Biochemist: What are the two sequences?

Structural biologist: The target is endoribonuclease YbeY from Candidatus Liptonbacteria, possibly just one domain: MVKIYSLEKKFVKFEKEAKKVVKDILDFLLVEKADLEVFFVSDQEIKKINWKYRKKEKPTNILSFSPPHDFPEHYLKENIGEVYLAPDFILKEGGSIKKLLAHGILHLLGFDHKKKEEAKKMEKKEEEIVVALGF

The starting nanobody, numbered sequentially, is: QVQLVETGGGLVQPGGSLKLSCAASGSIFRLYIMGWYRQAPGKQRELVATMLGSKVLRSEDSVKGRFTISRDNAKNTVYLQMNSLKPEDTAVYYCNAESISGSGPNYWGQGTQVTVSS

Modelled complex:
């Protein structure tokens, strides 16, 4: 189940398309059962989360949070986590909400870009999604 | 408005375990940074652990490996599993809910006493 939340009224306009985009991404990736939540937040809200999590007092375009490995599997078995996006920051920087949703979902599914080889695999998968879905 | 009720405190011997629960009332539980803090006699209240959604944001170094914060969104409840308890863990433990909105509200529970003593 995909749930989309807007913490400010001005972001509600993104919810319908975002829900479709997330479903299309999951379908492309052949993920049949995934519970996730997407939050559209202000620059100040994501800055607060970024400070609390990374000790960086600045906005960011996206944060992705997946469940810890040691969570009880039986009530989180399909929950892949949450994505927080800052639409004002994203659009101001010339970014794409759709592409960032693909990026965030790949993170929730376990893709990583900390190492050079992992980053290449993730970037290739992102491009496949972008091409296939016309982002 | 959020109300927080802590339970699960008590007296336990060194090396023992307790699980604290914090039941949250009100809407939008998932939009708050949930946390556990503690205050020992004569000391300032200190952070133990915080989380947002599925992510542990912080966990104090003195409790890492022994205490685990978790949550159950269906029950609007946050937990603190405390293992390998030591006398220095003796404190009143408080649940906190901090809105991710800028100047949004910050709620505290009444606290639950944890005493680690032989």
């Amino acid at each position: 189940m995909v749930k989309i939340y807007s913490l400010e009224k001005k972001f509600v306009k993104f919810e319908k398309e975002a829900k479709k985009v997330v479903k299309d991404i999951l379908d492309f990736l052949l993920v049949e059962k995934a519970d996730l939540e997407v939050f559209f937040v202000s620059d100040q809200e994501i800055k607060k989360i970024n400070w609390k999590y990374r000790k960086k007092e600045k906005p960011t375009n996206i944060l992705s949070f997946s469940p810890p490995h040691d969570f009880p599997e039986h009530y989180l078995k399909e929950n892949i986590g949450e994505v927080y996006l800052a639409p004002d920051f994203i659009l101001k920087e010339g970014g794409s909400i759709k592409k960032l949703l693909a990026h965030g979902i790949l993170h929730l599914l376990g893709f990583d870009h900390k190492k050079k080889e992992e980053a290449k695999k993730m970037e290739k998968k992102e491009e496949e999604i972008v091409v296939a879905l016309g982002f | 408005q959020v109300q927080l009720v802590e339970t699960g405190g008590g007296l336990v011997q060194p090396g023992g375990s307790l699980k604290l629960s914090c039941a949250a009332s009100g809407s939008i539980f998932r939009l708050y940074i949930m946390g556990w803090y503690r205050q020992a006699p004569g000391k300032q209240r200190e952070l133990v652990a915080t989380m947002l959604g599925s992510k542990v944001l912080r966990s104090e170094d003195s409790v890492k490996g022994r205490f685990t914060i978790s949550r159950d969104n269906a029950k609007n409840t946050v937990y603190l599993q405390m293992n390998s308890l030591k006398p220095e863990d003796t404190a009143v433990y408080y649940c906190n809910a901090e809105s991710i909105s800028g100047s949004g509200p910050n709620y505290w529970g009444q606290g639950t006493q944890v005493t680690v003593s032989s």

Biochemist: Where is the site?

Structural biologist: It spans a target helix bearing Lys48, Ile49, Lys52 and Tyr53, strands bearing Glu37, Phe39, Phe65, Glu82 and Tyr84, and nearby loops. All structures and binding outcomes here are predictions, untested by experiment.

Biochemist: What do R30W in CDR1 and S54T in CDR2 do?

Structural biologist: The model makes this mutant much less likely to bind. Binder Arg30 forms a salt bridge with target Glu37, which tryptophan cannot, while threonine retains the hydroxyl that Ser54 offers target Glu82. No reliable pose emerges to show the new contacts.

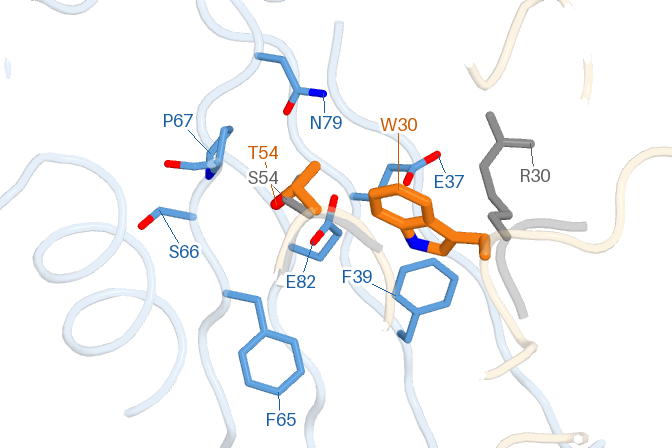
R30W and S54T overlaid on the earlier pose near target Glu37 and Glu82, with old side chains gray, new ones orange and target residues blue. Each close-up shows one of several predicted models, with close polar atoms joined by dashes; a bond that most other predictions lack is treated as absent in the text.

Biochemist: And R30W with S99P in CDR3?

Structural biologist: Predicted binding is again far less likely, with no dependable pose. Binder Ser99 hydrogen-bonds to target Lys48 through its backbone, which proline might still manage. Suspicion falls on the shared tryptophan.

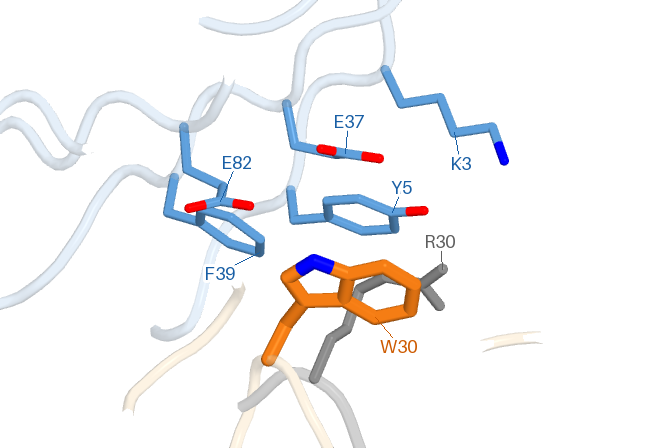
R30W beside target Tyr5, Glu37 and Phe39.

Biochemist: What about R30Q with I100K in CDR3?

Structural biologist: It is much less likely to bind, by the model, and its placement is uncertain. Glutamine removes Arg30's charge, and lysine puts one where binder Ile100 meets the hydrophobic target residues Leu7 and Ile49. Either could hurt.

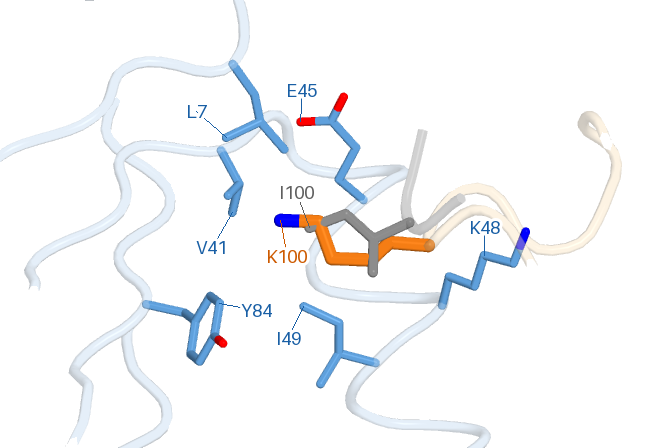
I100K overlaid on the earlier pose near target Leu7 and Ile49.

Biochemist: How do K55T and L57G in CDR2 fare alongside S99A and S101N?

Structural biologist: The modelled chance of binding drops steeply. Binder Lys55 and Leu57 rest against target Tyr53 and Phe65, so shortening both probably uncovers those rings. Binder Ser101's hydrogen bond to target Glu45 is also at stake, but no trustworthy pose settles the matter.

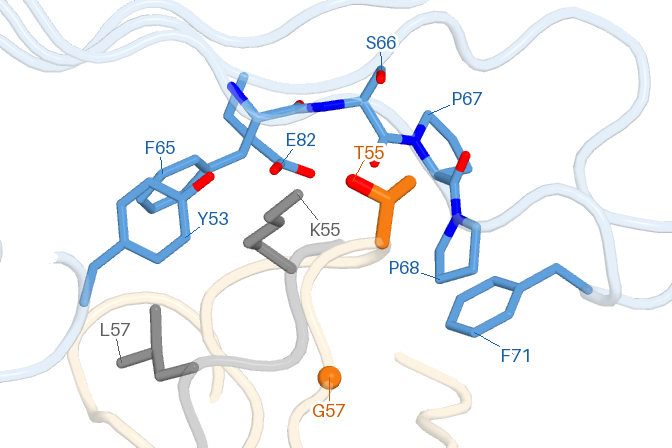
K55T and L57G overlaid on the earlier pose near target Tyr53 and Phe65.

Biochemist: And L31R in CDR1 with L52F in CDR2?

Structural biologist: Much less likely to bind, the model says, without settling on a pose. Binder Leu31 touches target Leu7 and Phe39, an awkward home for charge. Binder Leu52 nestles among target Ile49, Phe65 and Tyr84, where a ring may not fit.

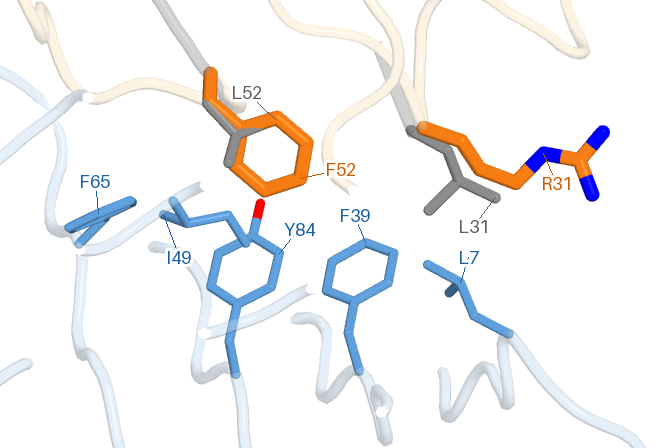
L31R and L52F overlaid on the earlier pose near target Phe39, Ile49 and Tyr84.

Biochemist: What of L52M with G53V?

Structural biologist: Binding becomes far less likely in the model, and the pose is doubtful. Methionine stays hydrophobic but changes shape, while valine adds bulk where binder Gly53 just grazes target Glu82 and Tyr84.

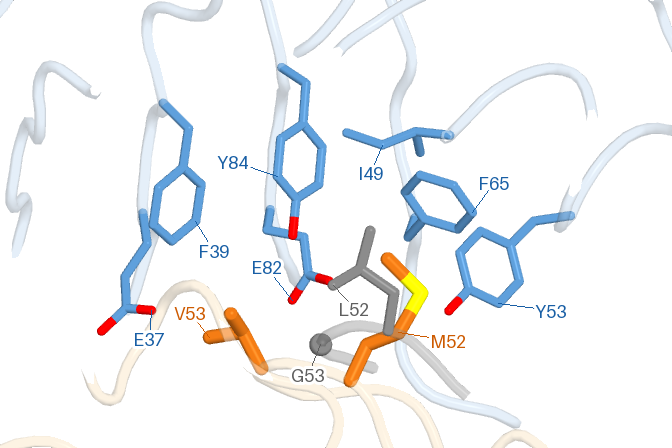
L52M and G53V near target Ile49, Glu82 and Tyr84.

Biochemist: And L52R with L57F?

Structural biologist: That pair is predicted to be much less likely to bind. With no credible pose, I can only infer that arginine suits Leu52's hydrophobic surroundings poorly, or that phenylalanine crowds target Tyr53.

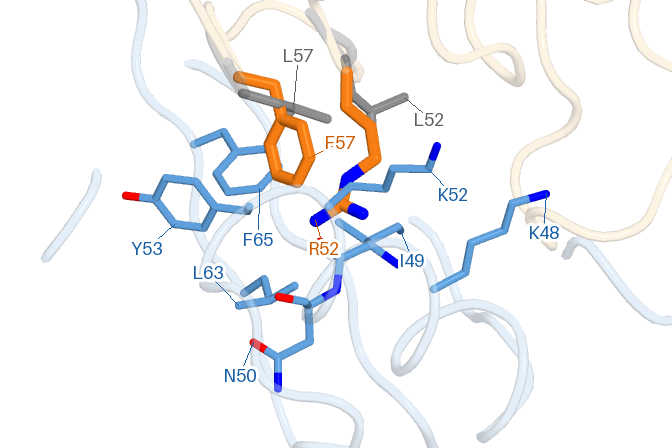
L52R and L57F overlaid on the earlier pose near target Ile49, Tyr53 and Phe65.

Biochemist: What happens with S54T, V56P, R58I and S99P together?

Structural biologist: This mutant is more likely to bind, by the model, and becomes the running best. Binder Thr54 keeps serine's hydrogen bonds to target Glu82 and fits more snugly against it. Binder Pro56 reaches target Pro68, where valine had no steady partner, and Pro99 preserves the backbone bond to target Lys48. Ile58 has no lasting contact, but removing arginine may relieve repulsion from the target's Lys55.

Elsewhere, binder Arg30 gains a hydrogen bond to target Tyr5. Target Tyr53 now bonds to binder Thr50 and Leu52 instead of binder Lys55. No single replacement can claim the credit.

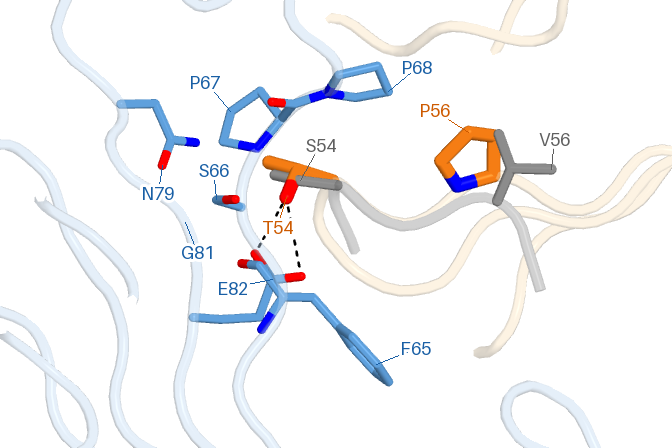
S54T and V56P near target Pro67, Pro68 and Glu82.

Biochemist: What does R30W alone do to that design?

Structural biologist: It leaves it much less likely to bind, according to the model. Tryptophan still meets target Tyr5 and Phe39, but the Glu37 salt bridge disappears. That pairing apparently outweighs arginine's unfavorable closeness to target Lys3.

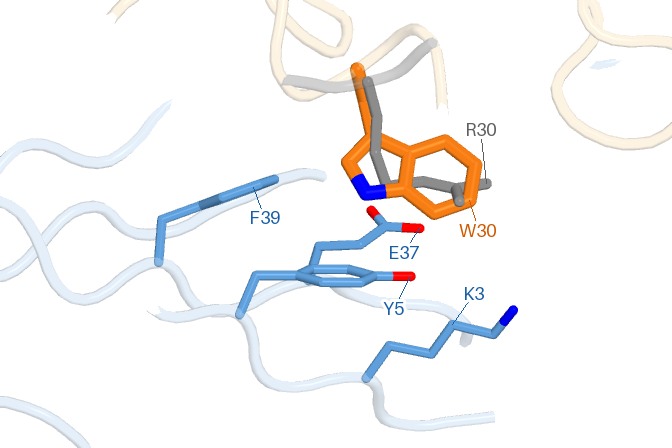
R30W near target Lys3, Tyr5, Glu37 and Phe39.

Biochemist: How about L52A, P99F, I100V and S101R?

Structural biologist: The computed likelihood of binding falls sharply, leaving no reliable pose. Shrinking binder Leu52 and Ile100 probably exposes target Ile49, which both touch. Phenylalanine adds bulk, and arginine brings positive charge near target Lys48.

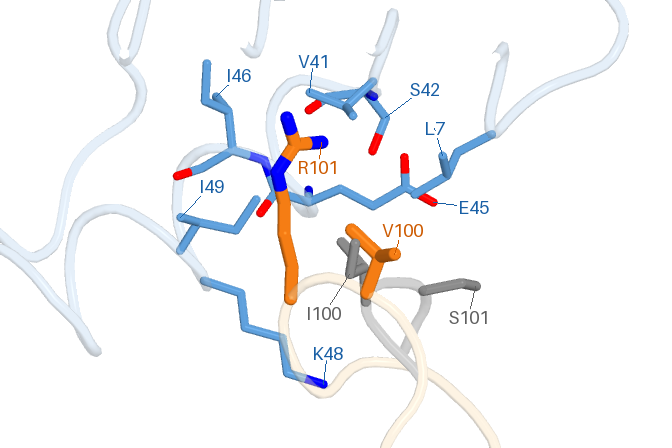
S101R and I100V overlaid on the earlier pose near target Glu45, Lys48 and Ile49.

Biochemist: And G53I by itself?

Structural biologist: Less likely to bind, by the model. Isoleucine makes contacts glycine lacked, against target Glu37, Phe39 and Glu82. However, binder Leu52 leaves target Ile49, and binder Leu31 leaves target Phe39. The added bulk seems to displace useful neighbors.

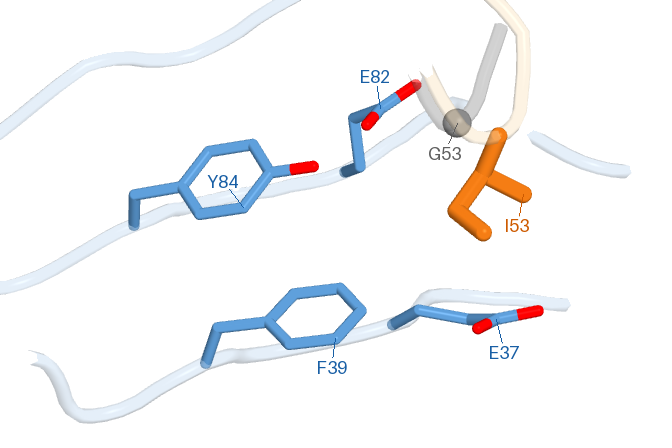
G53I among target Glu37, Phe39, Glu82 and Tyr84.

Biochemist: What about L52I with G53Y?

Structural biologist: The model rates binding far less likely and cannot place the nanobody with confidence. Tyrosine may overfill glycine's spot, and isoleucine's branching may disturb Leu52's fit against target Ile49, Tyr53 and Tyr84.

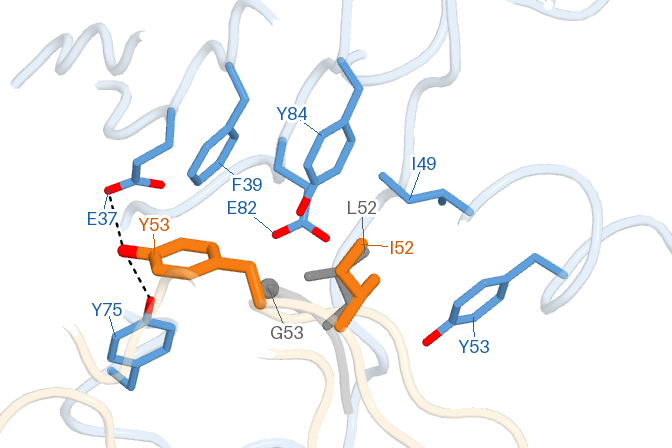
L52I and G53Y near target Ile49, Tyr53 and Tyr84.

Biochemist: And R30W with G53I?

Structural biologist: Together they make predicted binding much less likely, with no clear pose. Each was unfavorable alone, and nothing suggests that one compensates for the other.

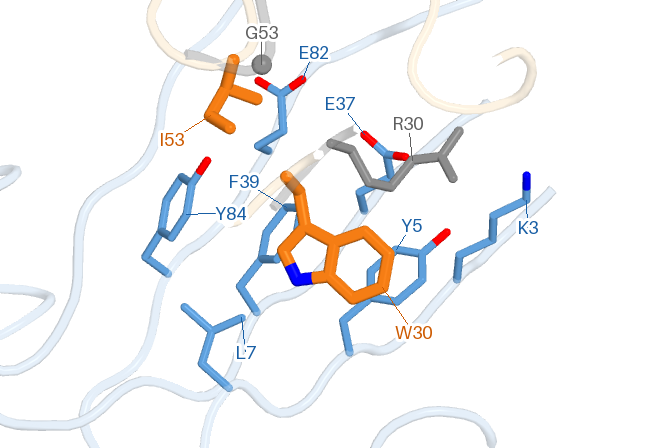
R30W and G53I near target Glu37, Phe39 and Glu82.

Biochemist: What does I33F in CDR1 do?

Structural biologist: Binding is more likely in the model, so it joins the running best. Binder Ile33 touched only target Lys52, whereas phenylalanine also reaches Lys48, Ile49 and Tyr53. Its ring plausibly suits these hydrophobic surfaces, including the lysines' carbon chains. Target Tyr53 also trades its hydrogen bond with binder Thr50 for a backbone one with binder Lys55.

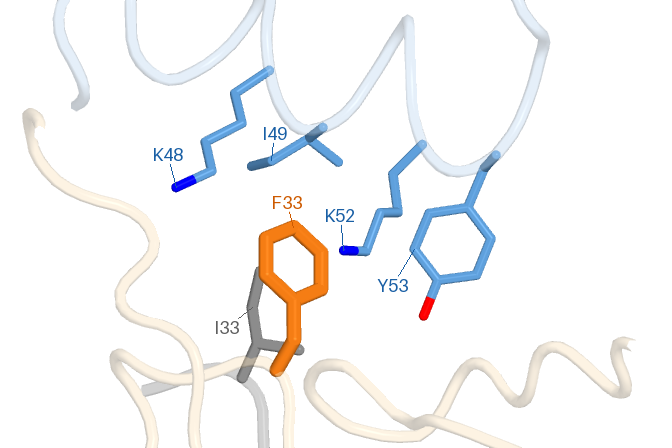
I33F beside target Lys48, Ile49, Lys52 and Tyr53.

Biochemist: Then F33L with T54D?

Structural biologist: This mutant is far less likely to bind, by the model, and its pose is unresolved. Leucine gives up the ring, and aspartate probably repels target Glu82, threonine's hydrogen-bond partner.

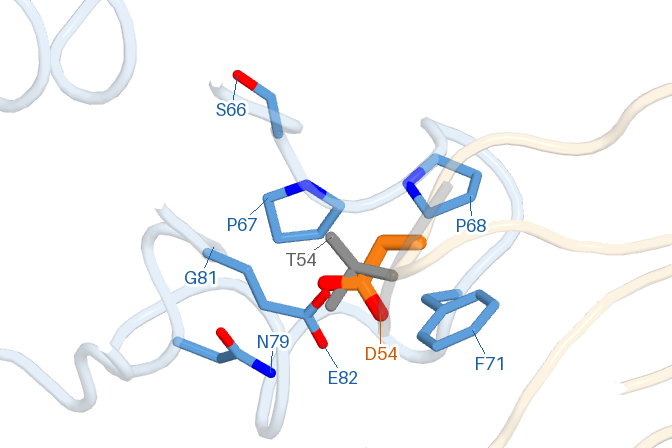
T54D near target Pro67 and Glu82.

Biochemist: How do P56A and E98T in CDR3 fare?

Structural biologist: The predicted chance of binding plunges, with no convincing pose. Threonine cannot replace binder Glu98's salt bridges to target Lys48 and Lys52, and alanine may loosen the contact with target Pro68.

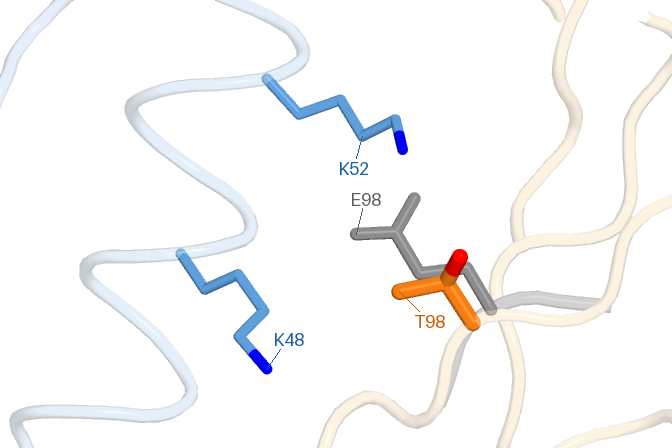
E98T near target Lys48 and Lys52.

Biochemist: And L31G with G102S in CDR3?

Structural biologist: The model finds it more likely to bind, making it the running best. Binder residue 31 loses target Leu7 and now only brushes Phe39. Binder residue 102 swaps a faint touch on target Lys48 for faint ones on Gln44 and Glu45. These contacts don't explain the gain.

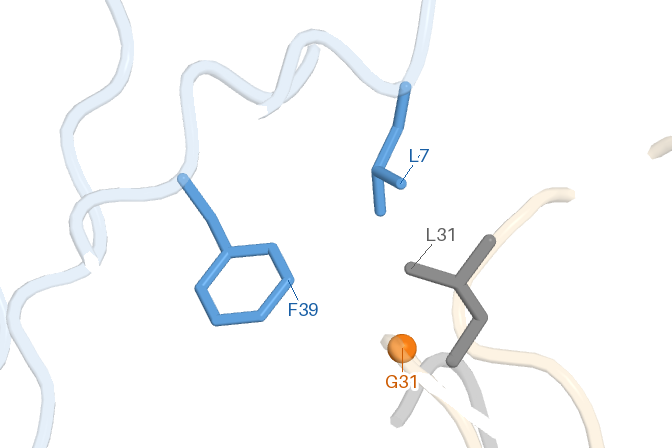
L31G near target Leu7 and Phe39.

Biochemist: What about F33E, L57F, S101D and S102N?

Structural biologist: Modelled binding is much less likely, and no pose is dependable. Glutamate sacrifices the ring's hydrophobic contacts, while aspartate may repel target Glu8 and Glu45. The individual effects cannot be separated.

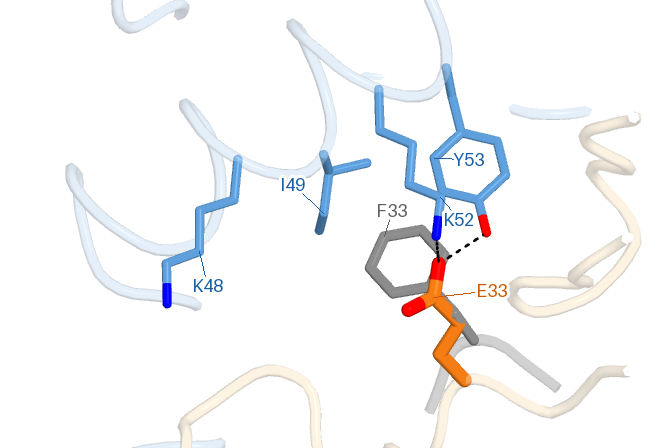
F33E near target Lys48, Ile49, Lys52 and Tyr53.

Biochemist: Which design is best overall?

Structural biologist: The one carrying L31G, I33F, S54T, V56P, R58I, S99P and G102S. It has a confidently predicted interface and is far more likely to bind than the start, by the model.

Its sequence is: QVQLVETGGGLVQPGGSLKLSCAASGSIFRGYFMGWYRQAPGKQRELVATMLGTKPLISEDSVKGRFTISRDNAKNTVYLQMNSLKPEDTAVYYCNAEPISSSGPNYWGQGTQVTVSS

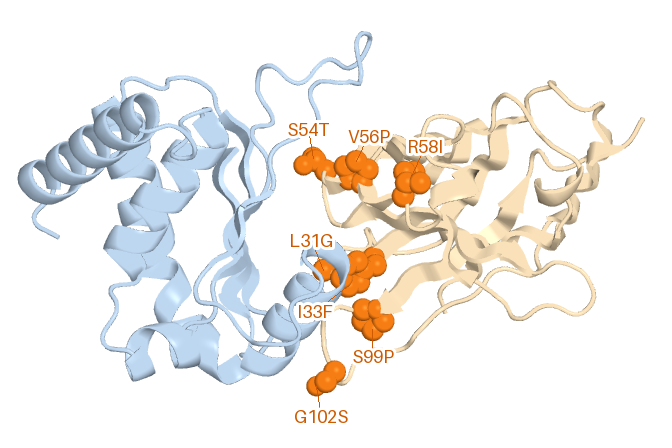
The final complex, with the target pale blue, the binder pale orange and side chains differing from the start as orange spheres.

Biochemist: So what does this target want from a binder?

Structural biologist: The predictions favor hydrophobic cover for its helix: an aromatic ring at binder position 33, with Leu52 and Ile100 also against target Ile49, and binder Lys55 and Leu57 against target Tyr53. They favor complementary polar groups too: binder Arg30 for target Glu37, Glu98 for target Lys48 and Lys52, and a small hydroxyl side chain at 54 for target Glu82. Prolines fit at binder 56 and 99.

The clearest things to avoid are tryptophan at 30 and bulk at 53. Replacing Leu52, putting charge on hydrophobic patches and setting acids beside target glutamates also look unfavorable, though that evidence comes only from combined replacements.